# Shaping a minibinder for a Ferruginibacter response regulator

The target was a response regulator transcription factor from Ferruginibacter, possibly just one domain of it. Its binding site combined helices and loops, with both hydrophobic and charged side chains.

Target sequence: MYNILIVEDEVELSHLYVRLFSLCRYRIKVVSAGKDIHAVITDYQPDVILLDIYLRGEDGRDICKEIKQIHQNIPIILVSTANQLKQMADACGADDYIEKPFDIYNIMNKVARWGKGCEKLKLDSAK

Starting 65-residue minibinder: DPKLIKDYVILIGYYKDEEEFKALRDLAKKYVKENYPDIKDYEIYVVKMKEGGILFAYIYILLFN

In silico complex, binder last:
């Protein structure tokens, strides 16, 4: 069982995420803001973070940088409509990105790949 | 599991105020009735977006068996 943390303040999209990832037997936690994100991560211990760039009053890129400074081993996937999303993800240290509107199977597949990242990192390290 | 997603549709809806936004769900229901008349089990998610001052929503329609 893998823990997904979703940082998203749009209610309908949060419900869609819960619907989709419940089909994959994930534990799902949704938070609407980056406030206290460190405490949330410490308590929840996510295997993967799905992080929206546009949050009410906040920039997800800044949240991503903050998380990576403390929890650099946790995969972060950025989600946005922004042009140059790859460049933005690289600049803030995100591990991957998904453009909106997303293909449902693509986002489910990306979350599944990164949610097992600890196992992949162990295998890569053994090389 | 009979709740597997068989297909999905993404629509774009523009709106100028909250009343028009709330109407998007009914328009999506009409779209399903007209284009998938045999589908009895579906879910609609109307996701607000903002881009360059334009108000729009992506409308995800999940179609089940």
């Amino acid at each position: 069982m893998y823990n997904i943390l979703i940082v998203e303040d749009e209610v309908e999209l949060s419900h869609l995420y819960v619907r989709l990832f419940s089909l994959c037997r994930y534990r799902i936690k949704v938070v609407s803001a980056g406030k206290d994100i460190h405490a949330v991560i410490t308590d929840y211990q996510p295997d993967v973070i799905l992080l929206d760039i546009y949050l009410r009053g906040e920039d997800g890129r800044d949240i991503c940088k903050e998380i990576k400074q403390i929890h650099q081993n946790i995969p972060i996937i950025l989600v946005s409509t922004a042009n140059q999303l790859k460049q933005m993800a690289d600049a803030c240290g995100a591990d991957d990105y998904i453009e909106k509107p997303f293909d449902i199977y693509n986002i489910m597949n990306k979350v599944a790949r990164w949610g097992k990242g600890c196992e992949k990192l162990k295998l890569d390290s053994a090389k | 599991d009979p709740k597997l997603i068989k297909d999905y549709v993404i629509l774009i809806g523009y709106y100028k105020d909250e009343e028009e936004f709330k109407a998007l769900r009914d328009l999506a229901k009409k779209y399903v009735k007209e284009n998938y008349p045999d589908i009895k089990d579906y879910e609609i998610y109307v996701v607000k977006m903002k881009e360059g001052g334009i108000l729009f929503a992506y409308i995800y329609i999940l179609l089940f068996n």

The binder met this site mainly through three strands. Tyr45, Val47, Tyr60 and Leu62 covered a patch including target Leu13, Leu16 and Phe102, while Arg25 and Glu43 formed salt bridges with target Glu12 and Arg19, respectively. Throughout, residues belong to the binder unless marked as the target's.

All structures and binding outcomes here were computed, and none was measured. Each design was built on the current lead, initially the starting sequence, and its mutations were kept only if it took the lead.

## Design 1

In the D41N/G52D variant, binding was predicted to be about as strong as in the current lead. Neither position made steady contact with the target before or after, which may explain why moving a negative charge mattered little.

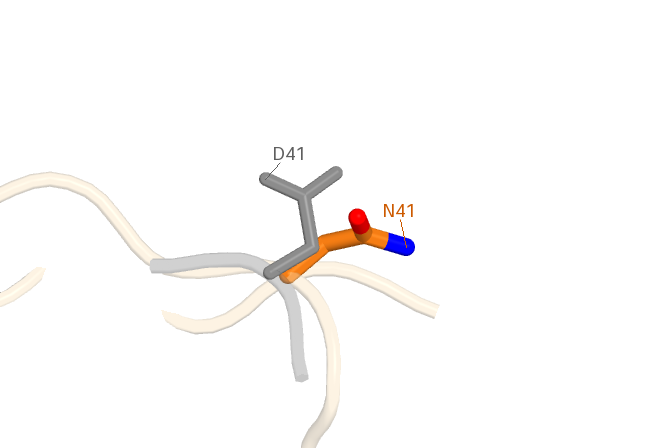
D41N, with the old side chain gray and the new one orange; target residues, blue in the close-ups, are too distant to appear here. These views use one predicted model apiece and draw its polar contacts as dashes; some don't hold up in repeat predictions, and the text doesn't count them.

## Design 2

Relative to the current lead, K3Y/I5A/V46I/V47E was predicted to bind far worse. Val47 had rested against target Glu10, Glu12 and Leu13. Glutamate there gained a salt bridge with target Lys100 but also approached target Asp52, so this acidic neighborhood may have resisted another negative charge. The smaller Ala5 also lost contact with target Leu23.

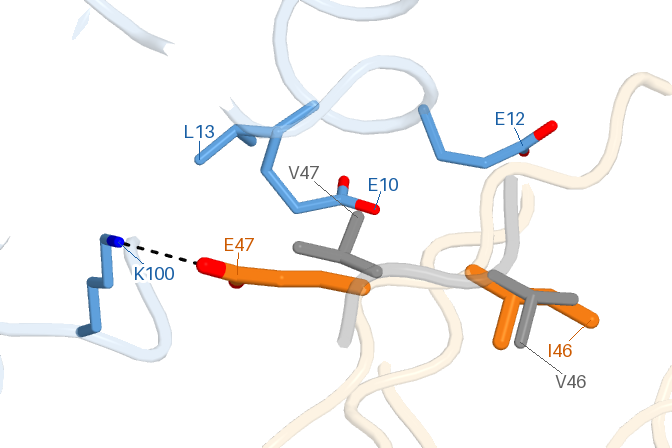
V47E and V46I beside target Glu10, Glu12, Leu13 and Lys100.

## Design 3

The D1M/Y8P/I10V/Y58E variant looked like a far worse binder than the current lead in the predictions. Pro8 lost tyrosine's hydrogen bond to target Asp103, and Glu58 put a charge against target Pro101. Proline, lacking a backbone NH, may also have unsettled the first strand.

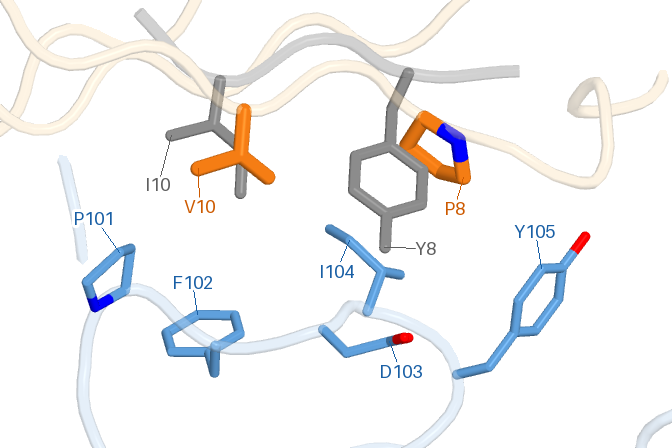
Y8P and I10V along target Pro101 through Tyr105.

## Design 4

In the K3Y/E43Y/Y60W/F64A variant, computed binding was weaker than in the current lead. Trp60 preserved tyrosine's contacts and added target Pro101. Target Arg19, however, lost both its salt bridge with Glu43 and its contact with Phe64, a plausible source of the decline.

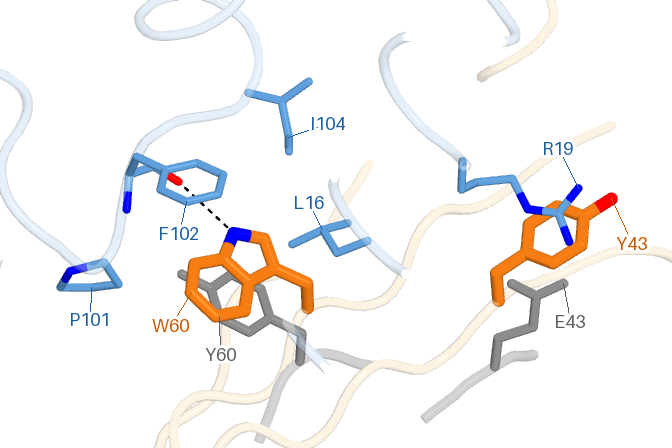
Y60W and E43Y with target Leu16, Arg19, Pro101, Phe102 and Ile104.

## Design 5

Relative to the current lead, Y8N/K48R was expected to bind about the same. The binder shifted, and Asn8 gave up tyrosine's contacts with target Asp103, Ile104 and Tyr105, while Arg48 settled against target Glu10. Either Tyr8 was dispensable or the new arrangement compensated.

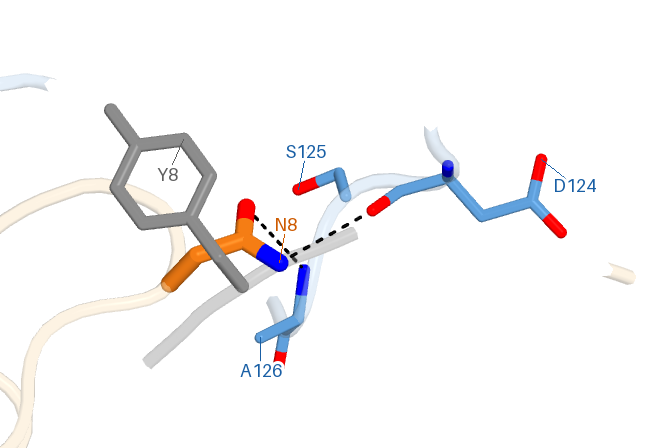
Y8N near target Asp124, Ser125 and Ala126, with the old binder overlaid on the new pose.

## Design 6

The Y45Q/Y60F variant was modelled as a far worse binder than the current lead. It could not be placed reliably, leaving only the old contacts as clues. Glutamine removed a ring that had covered target His15, Leu16 and Arg19. Phenylalanine lacked the hydroxyl through which Tyr60 had presumably bonded to the backbone of target Phe102.

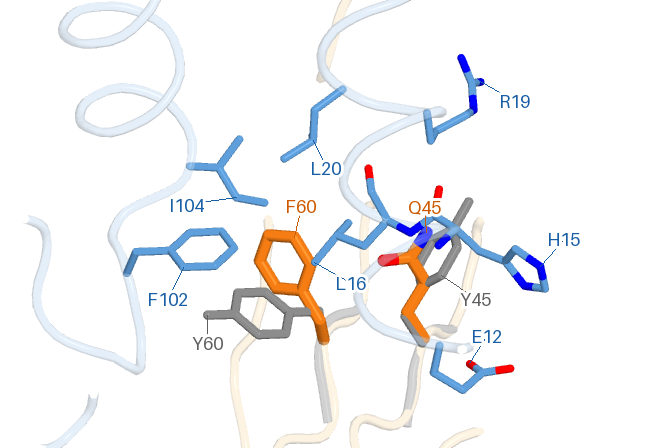
Y60F and Y45Q overlaid on the earlier pose, near target His15, Leu16, Arg19 and Phe102.

## Design 7

In the V47I/Y60R variant, predicted binding was far weaker than in the current lead. No trustworthy bound arrangement emerged. Isoleucine added just one carbon, so the likelier cause was trading Tyr60's ring for a flexible, charged chain among target Leu16, Phe102 and Ile104.

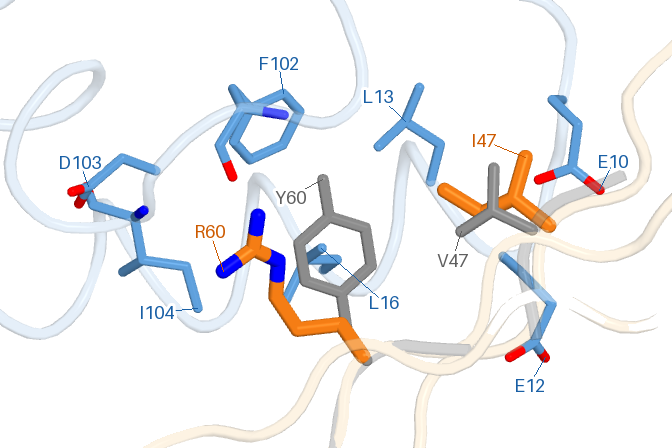
Y60R and V47I overlaid on the earlier pose, near target Leu13, Leu16, Phe102 and Ile104.

## Design 8

Relative to the current lead, K3E/I5L/E51K/L55K was predicted to bind better, and it became the new lead. Lys3 had held a positive charge near target Arg19, whereas Glu3 formed a salt bridge with it. Leu5 traded target Leu23 and Tyr105 for target Leu121 and Leu123. Lys51 lost glutamate's hydrogen bond to target Thr81, and position 55 stayed off the interface. Turning repulsion into attraction may have helped, though no mutation was tested alone.

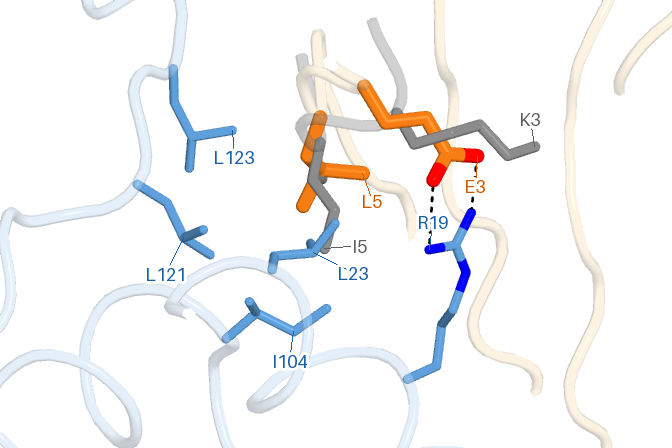
I5L and K3E near target Arg19, Leu23, Leu121 and Leu123, with the old binder overlaid on the new pose.

## Design 9

The E43R/V46K variant looked, by computation, like a far worse binder than the current lead. Arg43 replaced the salt bridge to target Arg19 with two neighboring positive charges, which probably repelled each other. Position 46 also lost its backbone hydrogen bond to target Glu12.

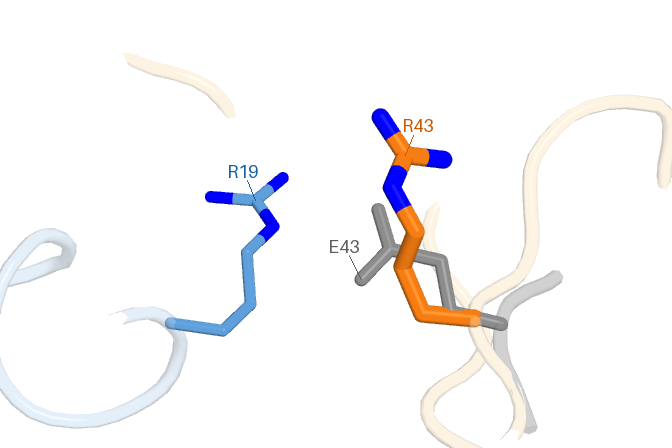
E43R beside target Arg19.

## Design 10

In the E43M/V47Y variant, modelled binding was far weaker than in the current lead. Neutral Met43 only grazed target Arg19, with no salt bridge. Tyr47 still touched target Glu10 and Leu13 but lost target Glu12, perhaps because a ring fitted poorly into valine's space.

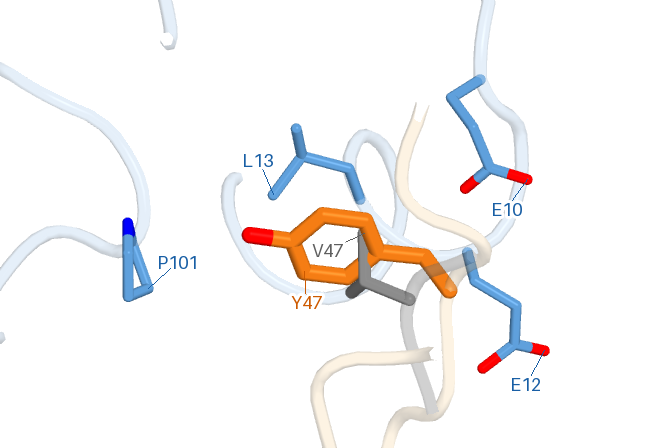
V47Y with target Glu10, Glu12, Leu13 and Pro101.

## Design 11

Relative to the current lead, D7K/I12K/M49E/K50E was predicted to bind about equally well. Glu49 exchanged methionine's packing against target Thr81 and Lys100 for a salt bridge with that lysine. Contacts with target Leu123 and Lys127 disappeared, so gains and losses may have cancelled.

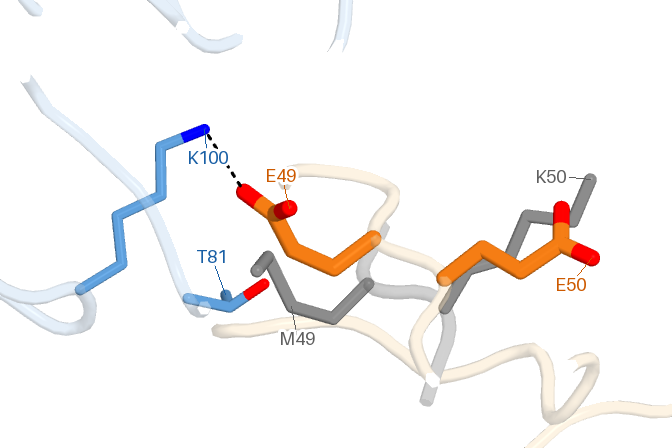
M49E and K50E near target Thr81 and Lys100.

## Design 12

The M49E/Y58A variant looked like a better binder than the current lead in the predictions, and took its place. This time Glu49 formed the salt bridge while still packing against target Thr81 and Lys100. Ala58 stayed on target Pro101, now joined by Phe56, and Lys50 gained a backbone hydrogen bond to target Thr81. Removing the bulky tyrosine may have let the strands settle against these loops.

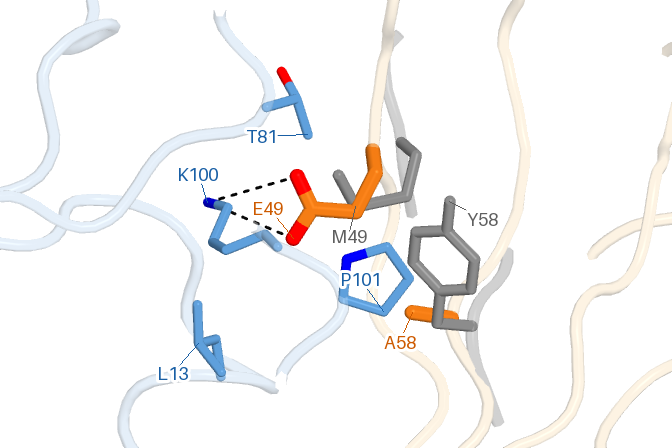
M49E and Y58A with target Leu13, Thr81, Lys100 and Pro101.

## Design 13

In the R25N/I44T/Y45R/F64Q variant, binding was computed to be far weaker than in the current lead. Its position on the target was uncertain. The mutations removed the charge paired with target Glu12 and both rings lying against target Arg19, which Arg45 might also have repelled.

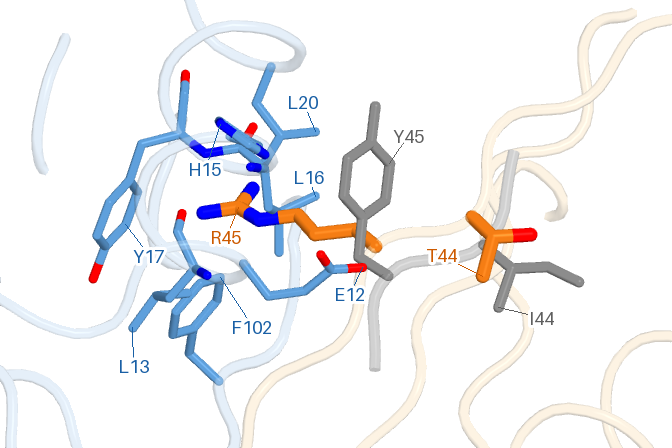
Y45R and I44T overlaid on the earlier pose, near target Glu12, His15 and Leu16.

## Design 14

Relative to the current lead, D1W/I10Y/I12F/Y45L was expected to bind far worse. Leu45 held on to target His15 and Leu16 but missed target Glu12 and Arg19, suggesting that hydrophobicity could not replace tyrosine's reach. Phe12 lost contact with target Pro101. New contacts from Trp1 to target Cys24 and Met108 evidently did not compensate.

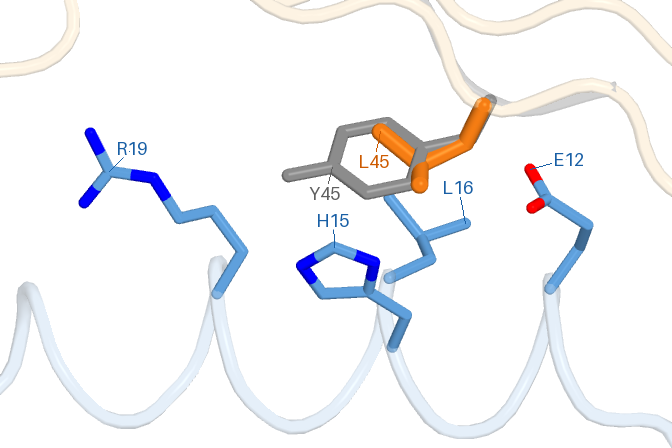
Y45L with target Glu12, His15, Leu16 and Arg19.

## Design 15

The L5F/R25Y/F56L/A58L variant was modelled as a far worse binder than the current lead. Phe5 spread beyond target Leu23 to target Leu20, Ile104 and Tyr105. But Tyr25 lost the salt bridge with target Glu12, and Leu56 no longer reached target Pro101, losses that may have outweighed the extra packing.

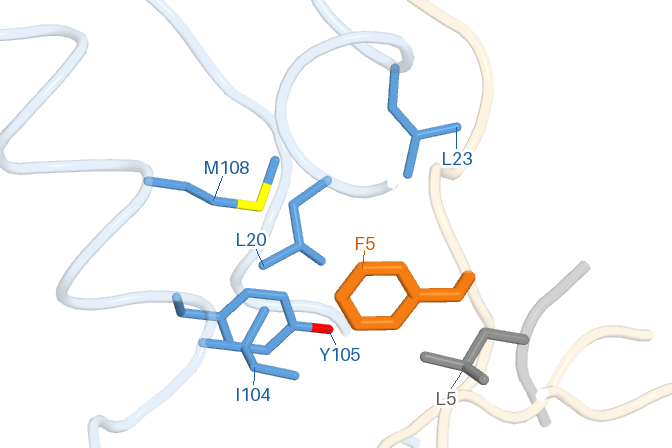
L5F among target Leu20, Leu23, Ile104, Tyr105 and Met108.

## Design 16

In the D1G/I10V/V46G/E49M variant, predicted binding roughly matched the current lead's. Gly46 kept the backbone hydrogen bond to target Glu12, which needs no side chain. Met49 packed against target Thr81, Lys100 and Pro101 without a salt bridge, suggesting that this charge pair was optional.

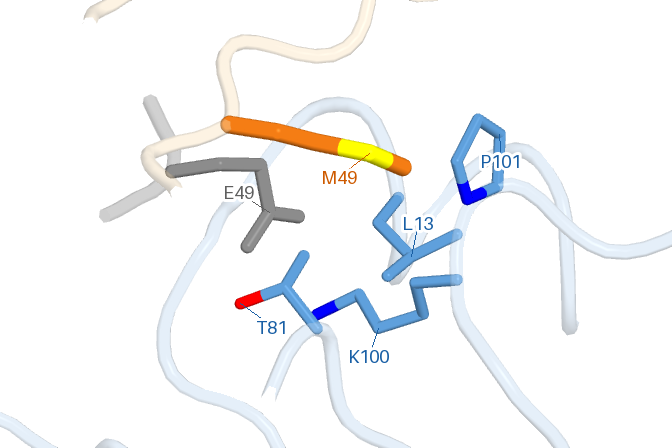
E49M with target Leu13, Thr81, Lys100 and Pro101.

## Design 17

Relative to the current lead, Y45T/K50Q was predicted to bind worse. Gln50 preserved the backbone hydrogen bond to target Thr81. The likelier cause was the short Thr45, which no longer reached target His15 or Arg19. Neighboring Val46 also lost its backbone bond to target Glu12.

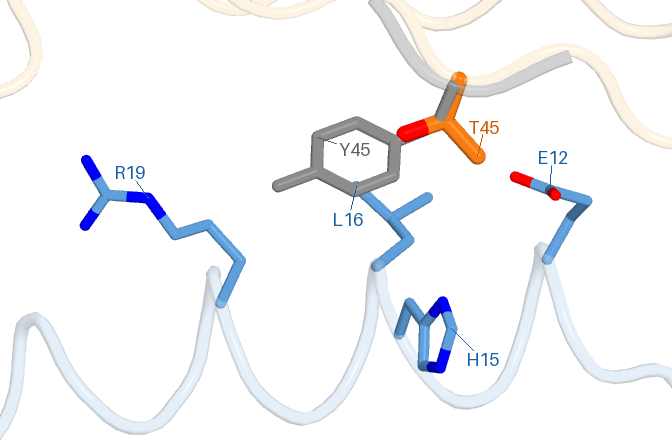
Y45T with target Glu12, His15, Leu16 and Arg19.

## Design 18

The Y60R/L62S variant looked, computationally, like a far worse binder than the current lead. It had no dependable placement on the target. Tyr60 and Leu62 had together covered target Leu16, Leu20, Pro101, Phe102 and Ile104, a greasy surface probably ill suited to charged or small polar replacements.

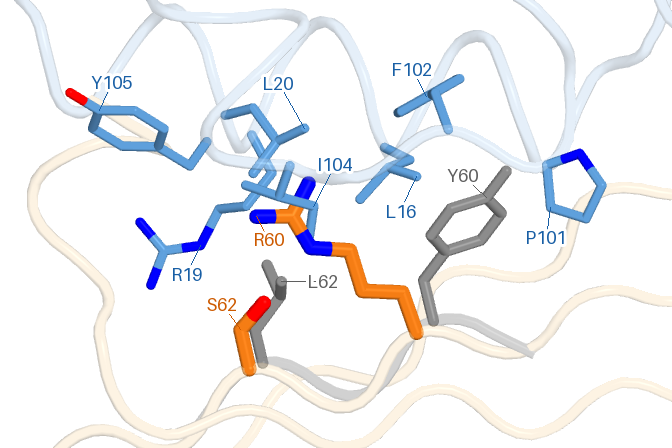
Y60R and L62S overlaid on the earlier pose, near target Leu16, Leu20, Phe102 and Ile104.

## Design 19

In the I10P/F56W variant, computed binding was weaker than in the current lead. Trp56 kept target Pro101 and added target Thr81, but Ala58 lost contact with the former and Lys50 its hydrogen bond to the latter. The larger ring may have crowded them, or Pro10, which lost isoleucine's light contacts, may have distorted the first strand.

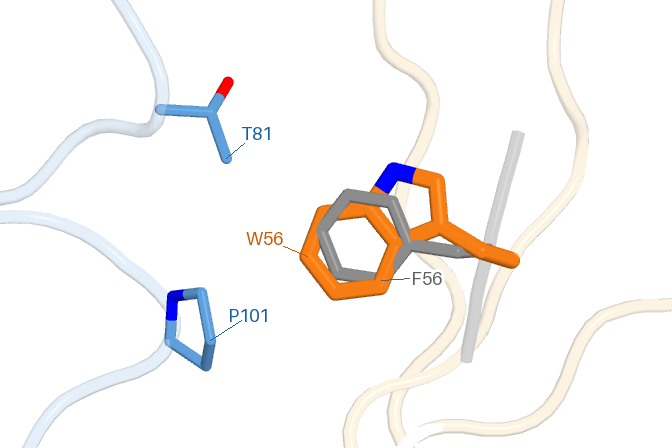
F56W beside target Thr81 and Pro101.

## The final design

Design 12 was the best overall, carrying K3E, I5L, M49E, E51K, L55K and Y58A. It was predicted to bind far better than the starting design, with a confidently modelled interface.

Final sequence: DPELLKDYVILIGYYKDEEEFKALRDLAKKYVKENYPDIKDYEIYVVKEKKGGIKFAAIYILLFN

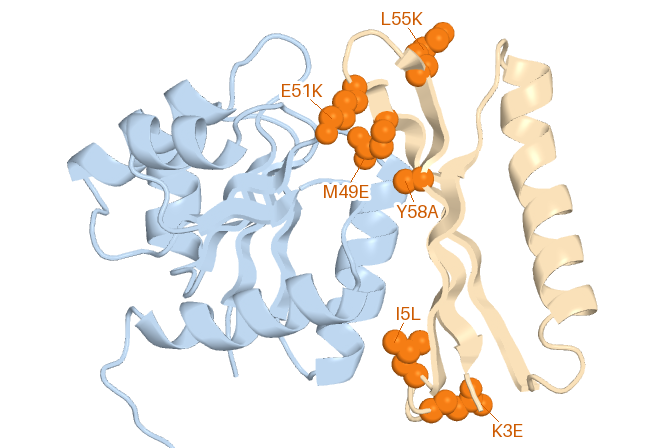
The final complex, with the target pale blue, the binder pale orange and side chains that differ from the start as orange spheres.

## What this target wants

The predictions favored an aromatic and hydrophobic center: Tyr45 across target His15, Leu16 and Arg19, Tyr60 packed against target Phe102 and hydrogen-bonded to its backbone, compact Val47 on target Leu13, and Leu62 on target Leu16 and Leu20. Around it they favored complementary charges, especially Glu43 for target Arg19 and Arg25 for target Glu12. Small Ala58 alongside Phe56 suited target Pro101, while position 49 accepted glutamate or methionine.

Because mutations came in groups, these preferences are inferences. The predictions argued against positive charge facing target Arg19, replacing either central tyrosine, charge or bulk at position 47, and proline in the first strand.